# Mutating a minibinder against a bacterial PaaI family thioesterase

The binder covers a patch of a bacterial PaaI family thioesterase where an exposed strand edge runs beside a largely hydrophobic stretch of helix, close to the target's N-terminus. Structures and outcomes here all come from a structural model, so the effects are likely but untested predictions.

Target sequence: MEAQSFSGVLGLHFTRATEDEVLAELTVSERHHQPYGVVHGGVYASIIETLASVGAGVRAFALNKTVLGLENHTSFLRAVRQGRLRARGTPLSRGRRSQVWEVAIQDDSGALVATGRVRLLLLDPEAQVAGTTLGFARNPATATGSAKTTDSTARRDQGKGETP

Starting binder, 67 residues: MEEKPIFTIEVIYKDGIADIRVYRNDEDEPISEAKIKSKEAAVNAVKFLRELFEDQGEVKVKIRNED

A model of the two together, with the target as the first chain:
């Protein structure tokens, strides 16, 4: 109940978050294990996605853009059972509409245990993706408008089902 | 059982630029920093940084104006 984000659920702790470098750590516990007692591959992919999203986001949100992950290519190089994972993300490519970030994950010995690349789109506020408007909420009175919200004549009892 | 860190998001407005830095506990070096030329964009950046760190510990925001 204490975590409210995916990075919090993972136990991923950021130690640096700038537009040029993101550092984070994760202490392995049983919640990260697959049935054979090694860290699940999905954990590595999730770390890599999260660092890339944070790095792209640090500058993008300040420029009033949102960030959406498009592709995640992750290679799993070594099995890990315990200890600490250290992740470092750096930009590989930055353009007007997209960024590619490279992330490497090391164990306590410094051995590379996973690496990956994430392509991210940079979108203007209020852009729609798959029928969903992305970005931070703005003044509700100036919300968009015309298109999708006008269906809400049945607003009351259906509630606003906008729960997280 | 372990104490959660405190993250301080410091925003210093000077000469039309928001200098934003995040400090963990009493550390001298910021863990995040950005310089932003728009007050609206600075507000958005602070919101992003607050959300990033609030699952790791307590977040405080300090805003100053300097000439």
């Amino acid at each position: 109940m204490e975590a409210q984000s995916f990075s919090g659920v993972l136990g991923l702790h950021f130690t640096r978050a700038t537009e040029d470098e993101v550092l984070a750590e994760l202490t392995v516990s049983e919640r990260h294990h697959q049935p054979y007692g090694v860290v699940h591959g999905g954990v590595y992919a999730s770390i890599i996605e999260t660092l890339a999203s944070v790095g792209a986001g640090v500058r993008a949100f300040a420029l009033n853009k949102t960030v959406l992950g498009l592709e995640n290519h992750t290679s799993f190089l070594r099995a890990v059972r315990q200890g600490r994972l250290r992740a470092r993300g750096t930009p590989l490519s930055r353009g007007r509409r997209s960024q590619v970030w490279e992330v490497a994950i090391q164990d306590d010995s410094g051995a590379l245990v996973a690496t990956g690349r994430v392509r991210l789109l940079l979108l203007d506020p209020e852009a729609q993706v798959a029928g969903t408007t992305l970005g931070f909420a703005r003044n509700p009175a100036t919300a968009t408008g015309s298109a999708k919200t006008t269906d809400s004549t049945a607003r009351r009892d259906q509630g606003k089902g906008e729960t997280p | 059982m372990e104490e959660k860190p405190i993250f301080t998001i410091e925003v210093i407005y000077k000469d039309g630029i928001a200098d934003i830095r995040v400090y963990r506990n009493d550390e001298d070096e910021p863990i995040s920093e950005a310089k932003i030329k728009s007050k609206e964009a600075a507000v958005n950046a602070v919101k992003f940084l607050r959300e990033l760190f609030e699952d790791q510990g307590e977040v405080k925001v300090k805003i100053r104006n300097e000439d």

The target's strand spans H13 to T18, and the helical face includes V54, G57, V58, F61 and A62. The binder meets them mainly with its third strand, its helix and the loop that follows. Every mutation is in the binder, and the starting design is the first running best.

## Trial 1: I31S+E51I+D55H

Binder I31 rests against target T15 and pairs its backbone with target A17. E51 has no lasting contact, and D55 hydrogen-bonds to target S5.

Judged against the running best, the set confers diminished predicted binding and is dropped. The pose moves. S31 keeps the backbone pairing but loses target T15, I51 gains no partner, and H55 holds target S5 while reaching A3 and G8. Losing the hydrophobic contact at 31 may outweigh those additions.

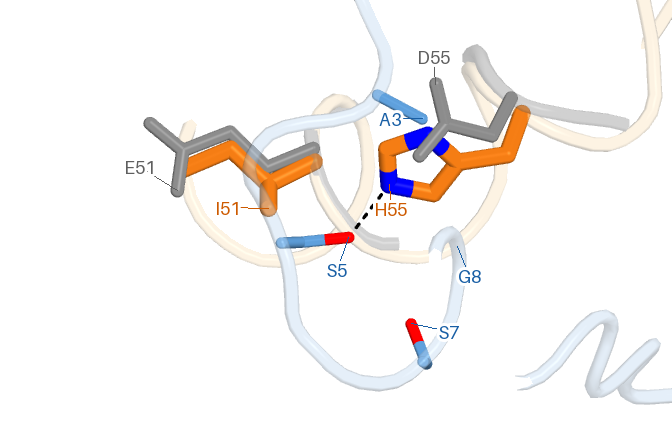
D55H and E51I near target A3, S5, S7 and G8, with the old binder laid onto the new pose, old side chains gray, new ones orange and target residues blue. Dashes in these pictures mark polar contacts in a single prediction; the text goes by what most predictions agree on, which may be fewer bonds.

## Trial 2: Q56F

Binder Q56 lies against target H13 and F14 and hydrogen-bonds to the F14 backbone.

Q56F may render the binder far less potent, by prediction, and is set aside. The model cannot place the variant reliably. Phenylalanine has no polar group to offer the strand edge, which probably explains the loss.

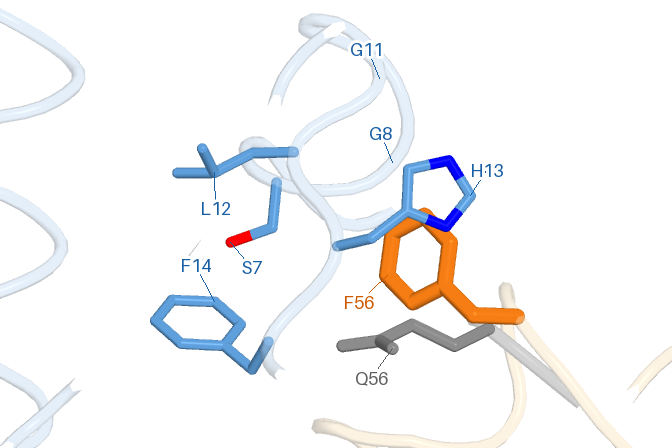
Q56F beside target L12, H13 and F14.

## Trial 3: S32A+E33R+Q56R

Binder S32 touches target A17 and hydrogen-bonds to its backbone, E33 grazes target R16 to T18, and Q56 holds target F14.

The trio seems to diminish modelled affinity sharply and is discarded. No dependable pose emerges. Alanine lacks the hydroxyl, arginine cannot accept a hydrogen bond as glutamine can, and R33 puts positive charge near target R16. Any of these could contribute.

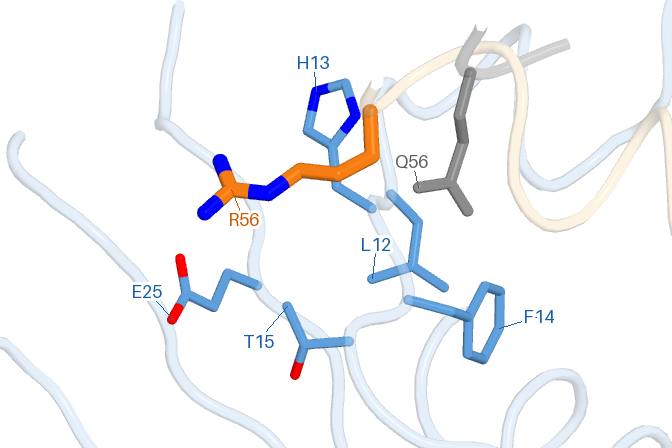
Q56R among target L12, H13, F14, T15 and E25.

## Trial 4: I31P+F48I+L52M

Binder I31 pairs with the target strand. F48 covers target V54, G57, V58 and F61, while L52 bridges target F14 and V54.

With these applied, predicted binding is greatly reduced, and the running best stands. The binder's placement becomes uncertain. Proline has no backbone NH for strand pairing, and both hydrophobic helix contacts change shape, so the cause may be shared.

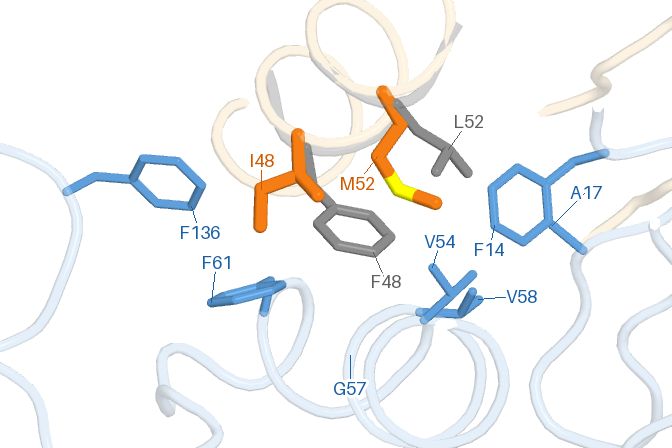
F48I and L52M, laid onto the earlier pose, near target F14, V54, V58 and F61.

## Trial 5: I36M+F48L+D55Q

Binder I36 leans on target A62, F48 covers the helical face, and D55 bonds to target S5.

The model suggests that this set leaves affinity about where it was, so it is not adopted. In a shifted pose, M36 touches target F61 and A62, and L48 meets target F61 and F136. Q55 bonds to the target A3 backbone and contacts Q4 and G8. These contacts may offset those lost, so an aromatic ring at 48 does not appear indispensable.

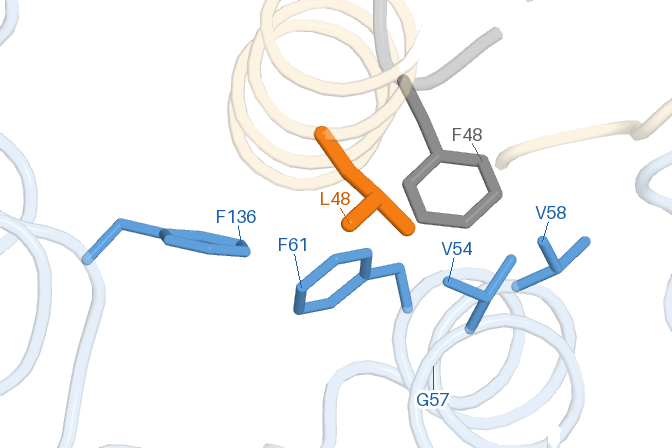
F48L with target V54, G57, V58, F61 and F136.

## Trial 6: F48H+E51D+F53N

Binder F48 sits on the hydrophobic face, E51 has no regular partner, and F53 only brushes target F14 and A17.

Judged against the running best, these mutations confer much weaker predicted binding and are dropped. The model settles on no trustworthy arrangement. Histidine is probably too polar for this face, and replacing F53 might also loosen the binder's own core.

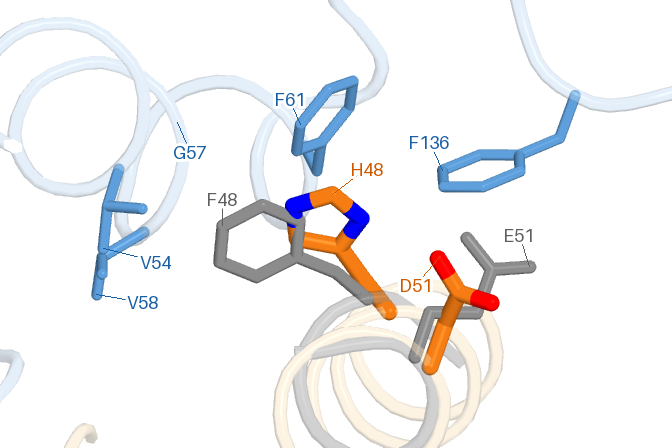
F48H and E51D, laid onto the earlier pose, near target V54, G57, V58 and F61.

## Trial 7: I31E+E33S+F48N

Binder I31 contacts target T15 and A17, E33 skims target R16 to T18, and F48 lies over the target helix.

The combination may render the binder far less potent in the model, and it is not kept. Its docking is unresolved. Two hydrophobic contact residues turn polar at once, plausibly removing much of the buried nonpolar surface.

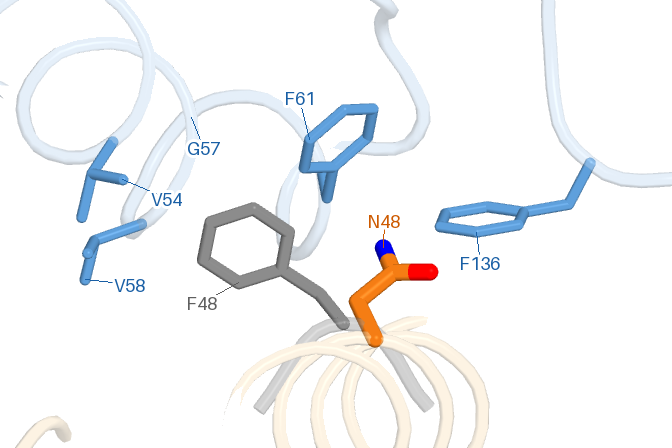
F48N, laid onto the earlier pose, facing target V54, G57, V58 and F61.

## Trial 8: F7Y+I31V+A34T

Binder F7 and A34 have no persistent target contact, while I31 touches target T15 and pairs with A17.

The set seems to enhance predicted affinity and becomes the running best. The pose adjusts, with V31 keeping both contacts, Y7 grazing target H13 and F14, and T34 just reaching target R59. The binder P30 backbone gains a hydrogen bond to target R16, while S32 loses its close fit against target A17. Valine and threonine both favor strands and may steady this edge, but no single mutation can take the credit.

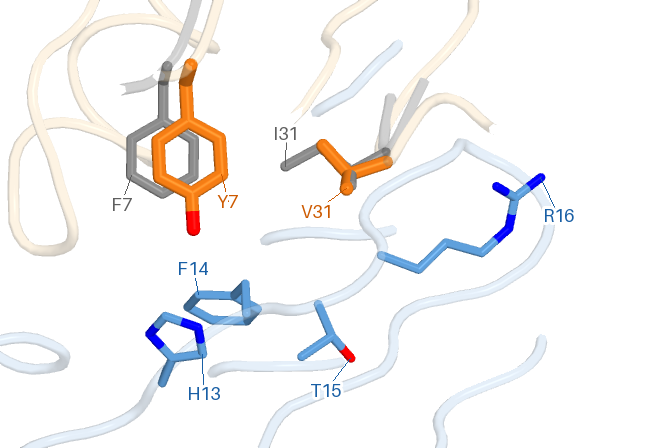
I31V and F7Y along target H13, F14, T15 and R16.

## Trial 9: P30F+A41I+F48K

Binder P30 bonds through its backbone to target R16, A41 touches target A62, and F48 covers the helical face.

With all three applied, binding is expected to be greatly reduced, so none is kept. No credible pose is found. Lysine brings charge to a hydrophobic surface and isoleucine may crowd target A62, though the effects cannot be separated.

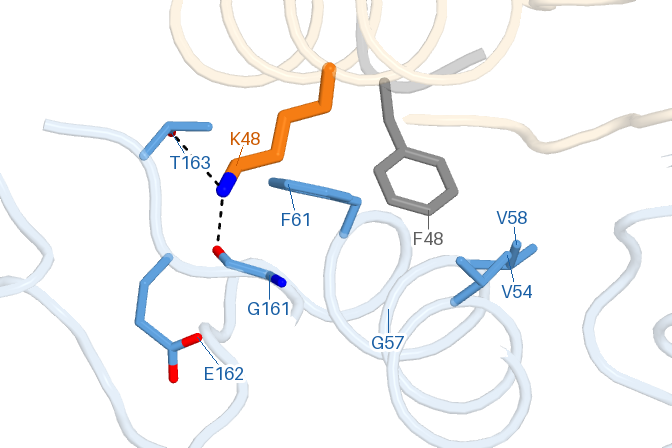
F48K near target V54, G57, V58 and F61.

## Trial 10: S32L

Binder S32 hydrogen-bonds to the target A17 backbone.

The model suggests that S32L leaves affinity far lower than before, and serine stays. The complex cannot be modelled with confidence. Leucine removes the hydroxyl and adds bulk where the strands meet, suggesting that this spot needs a small hydrogen-bonding side chain.

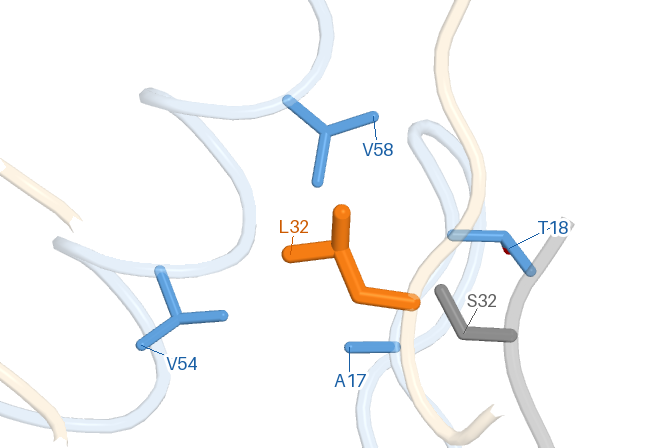
S32L near target A17, T18, V54 and V58.

## Trial 11: I36S

Binder I36 rests on target A62.

Judged against the running best, I36S confers improved predicted binding and is carried forward. S36 still touches target A62 and now hydrogen-bonds to its backbone. As the pose shifts, binder S32, T34 and E40 settle against target A17, A62 and N64, respectively. Target R16 loses its hydrogen bond with binder P30 and its salt bridge with E33. A small hydroxyl side chain probably allows a closer approach while satisfying a backbone carbonyl near the end of the target helix.

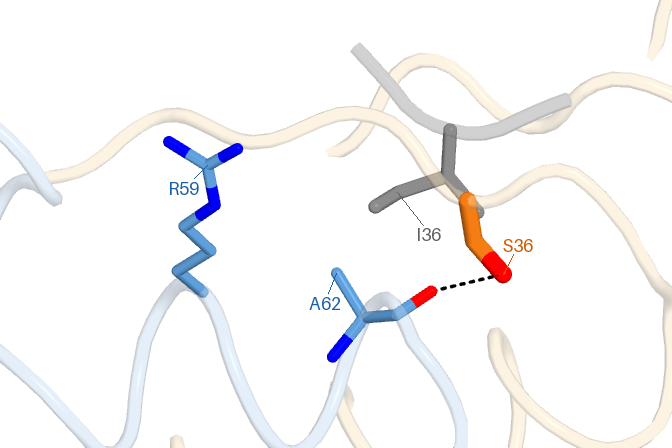
I36S beside target R59 and A62.

## Trial 12: E29N+A45I+Q56L

Binder E29 has no lasting partner, A45 touches target F61 and A62, and Q56 bonds to the target F14 backbone.

These mutations may render the binder far less potent, as modelled, and are discarded. N29 stays unengaged, I45 keeps only target A62, and L56 touches target F14 without the hydrogen bond. Binder E33 regains target R16, but T34's contact and S36's bond with target A62 disappear, as does E40's contact with target N64. Bulk at 45 may prop the helices apart, compounding the loss at 56.

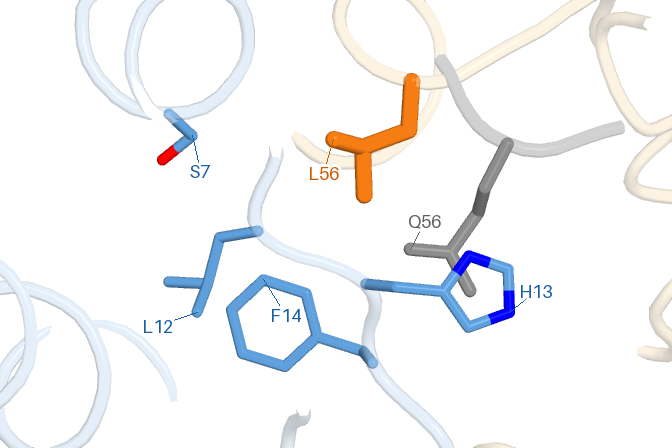
Q56L near target S7, L12, H13 and F14.

## Trial 13: A41G+V43D+N44S

Binder A41 now touches target N64, N44 hydrogen-bonds to that same residue, and V43 makes no regular contact.

The trio seems to enhance computed affinity and becomes the running best. S44 bonds to the target F61 backbone, G41 lightly touches target F61, A62 and N64, and D43 has no partner. Binder E40 loses target N64, and A45 loses target F61. Smaller residues may help the binder reach the target backbone, although their separate contributions are unknown.

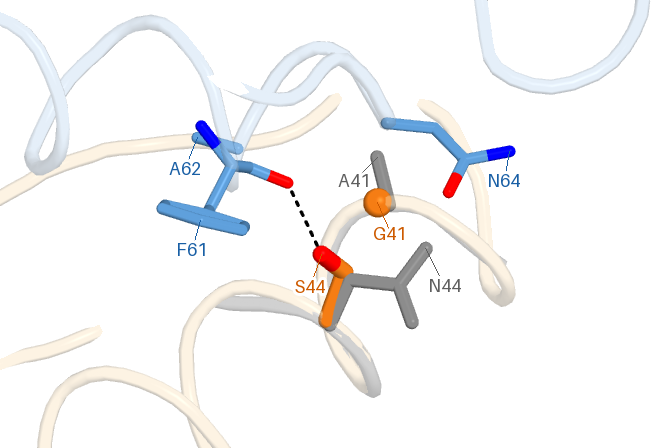
A41G and N44S near target F61, A62 and N64, with the old binder laid onto the new pose.

## Trial 14: G41I

Binder G41 makes only glancing contact with target F61, A62 and N64.

With G41I applied, predicted binding is greatly reduced, so glycine remains. I41 presses on target A62 and N64, and binder S44 loses its bond to the target F61 backbone. The branched side chain likely acts as a wedge, adding contact at the expense of a close approach.

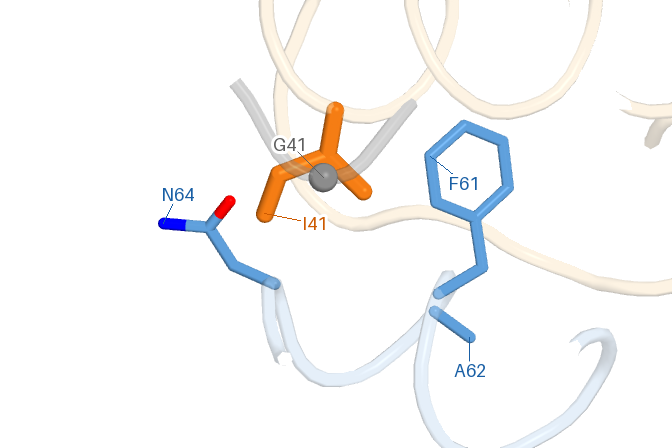
G41I against target F61, A62 and N64.

## Trial 15: Y7R+S32T+F48M

Binder Y7 brushes target H13 and F14, S32 holds target A17, and F48 covers the helical face.

The model suggests that this set leaves affinity far lower than before, and it is dropped. T32 and M48 keep their predecessors' contacts, and R7 bonds to the target F14 backbone. Binder A45 regains target F61, D55 swaps its contact with target G8 for a bond to that residue's backbone, and Q56 no longer lies against target F14. These modest changes do not explain so large a loss.

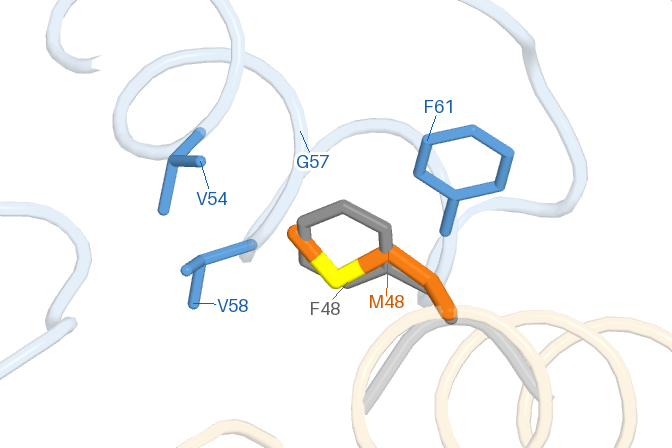
F48M over target V54, G57, V58 and F61.

## Trial 16: V31L+T34W+F48S

Binder V31 pairs with target A17. T34 by now touches target V58 and A62 and bonds to the V58 backbone, while F48 spans the helical face.

Judged against the running best, the set confers much poorer predicted binding and is not kept. L31 retains the pairing and touches target T15. W34 lies on target G57, V58 and F61 without the hydrogen bond, S48 reaches only target F61, and binder S44 loses its bond to target F61. Tryptophan apparently cannot make up for the lost polar bonds and phenylalanine ring.

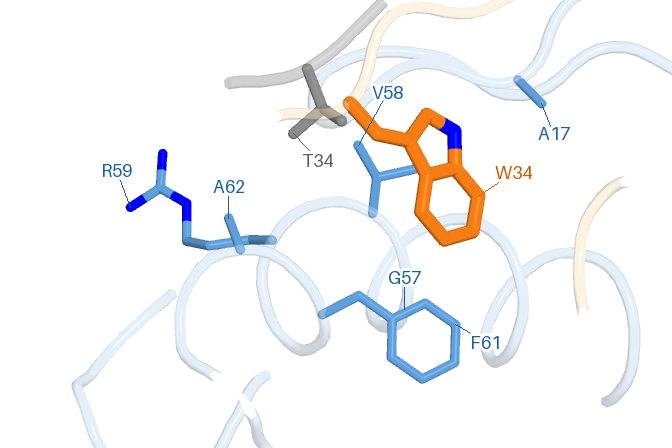
T34W near target G57, V58, F61 and A62.

## The resulting design and what the target favors

The overall best comes from trial 13 and carries F7Y+I31V+A34T+I36S+A41G+V43D+N44S. It is predicted to bind far better than the start, with a confidently modelled interface.

Final binder: MEEKPIYTIEVIYKDGIADIRVYRNDEDEPVSETKSKSKEGADSAVKFLRELFEDQGEVKVKIRNED

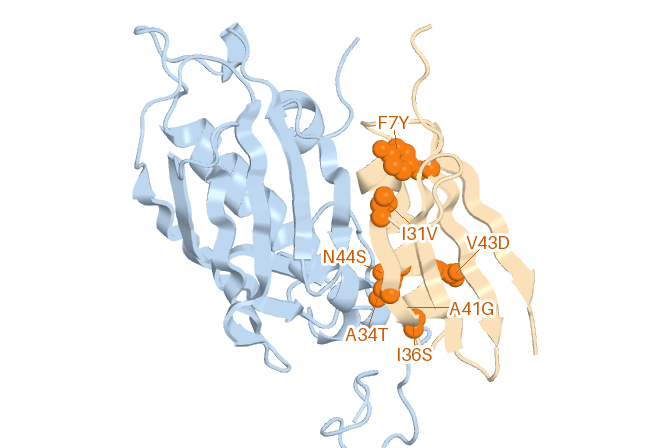
The final complex, with the target pale blue, the binder pale orange and side chains that differ from the start as orange spheres.

Along the target strand, the predictions favor a strand-forming residue such as valine at binder 31 to pair with target A17, serine at 32 to bond to the same residue, and glutamine at 56 to bond to the target F14 backbone. Nearby, binder D55 bonds to target S5.

On the hydrophobic face, they favor large nonpolar side chains, with binder F48 over target V54, G57, V58 and F61, and L52 between target F14 and V54. Leucine at 48 is tolerated in one combination. Toward the end of the target helix, they favor small residues. Binder T34, S36 and S44 bond to the backbones of target V58, A62 and F61, respectively, while G41 and A45 leave room for a close fit.

The clearest things to avoid, each tested alone, are leucine at binder 32, isoleucine at 41 and phenylalanine at 56. Polar or charged residues at 48, proline at 31 and bulk at 34 or 45 also look unfavorable, though that evidence comes only from combined mutations.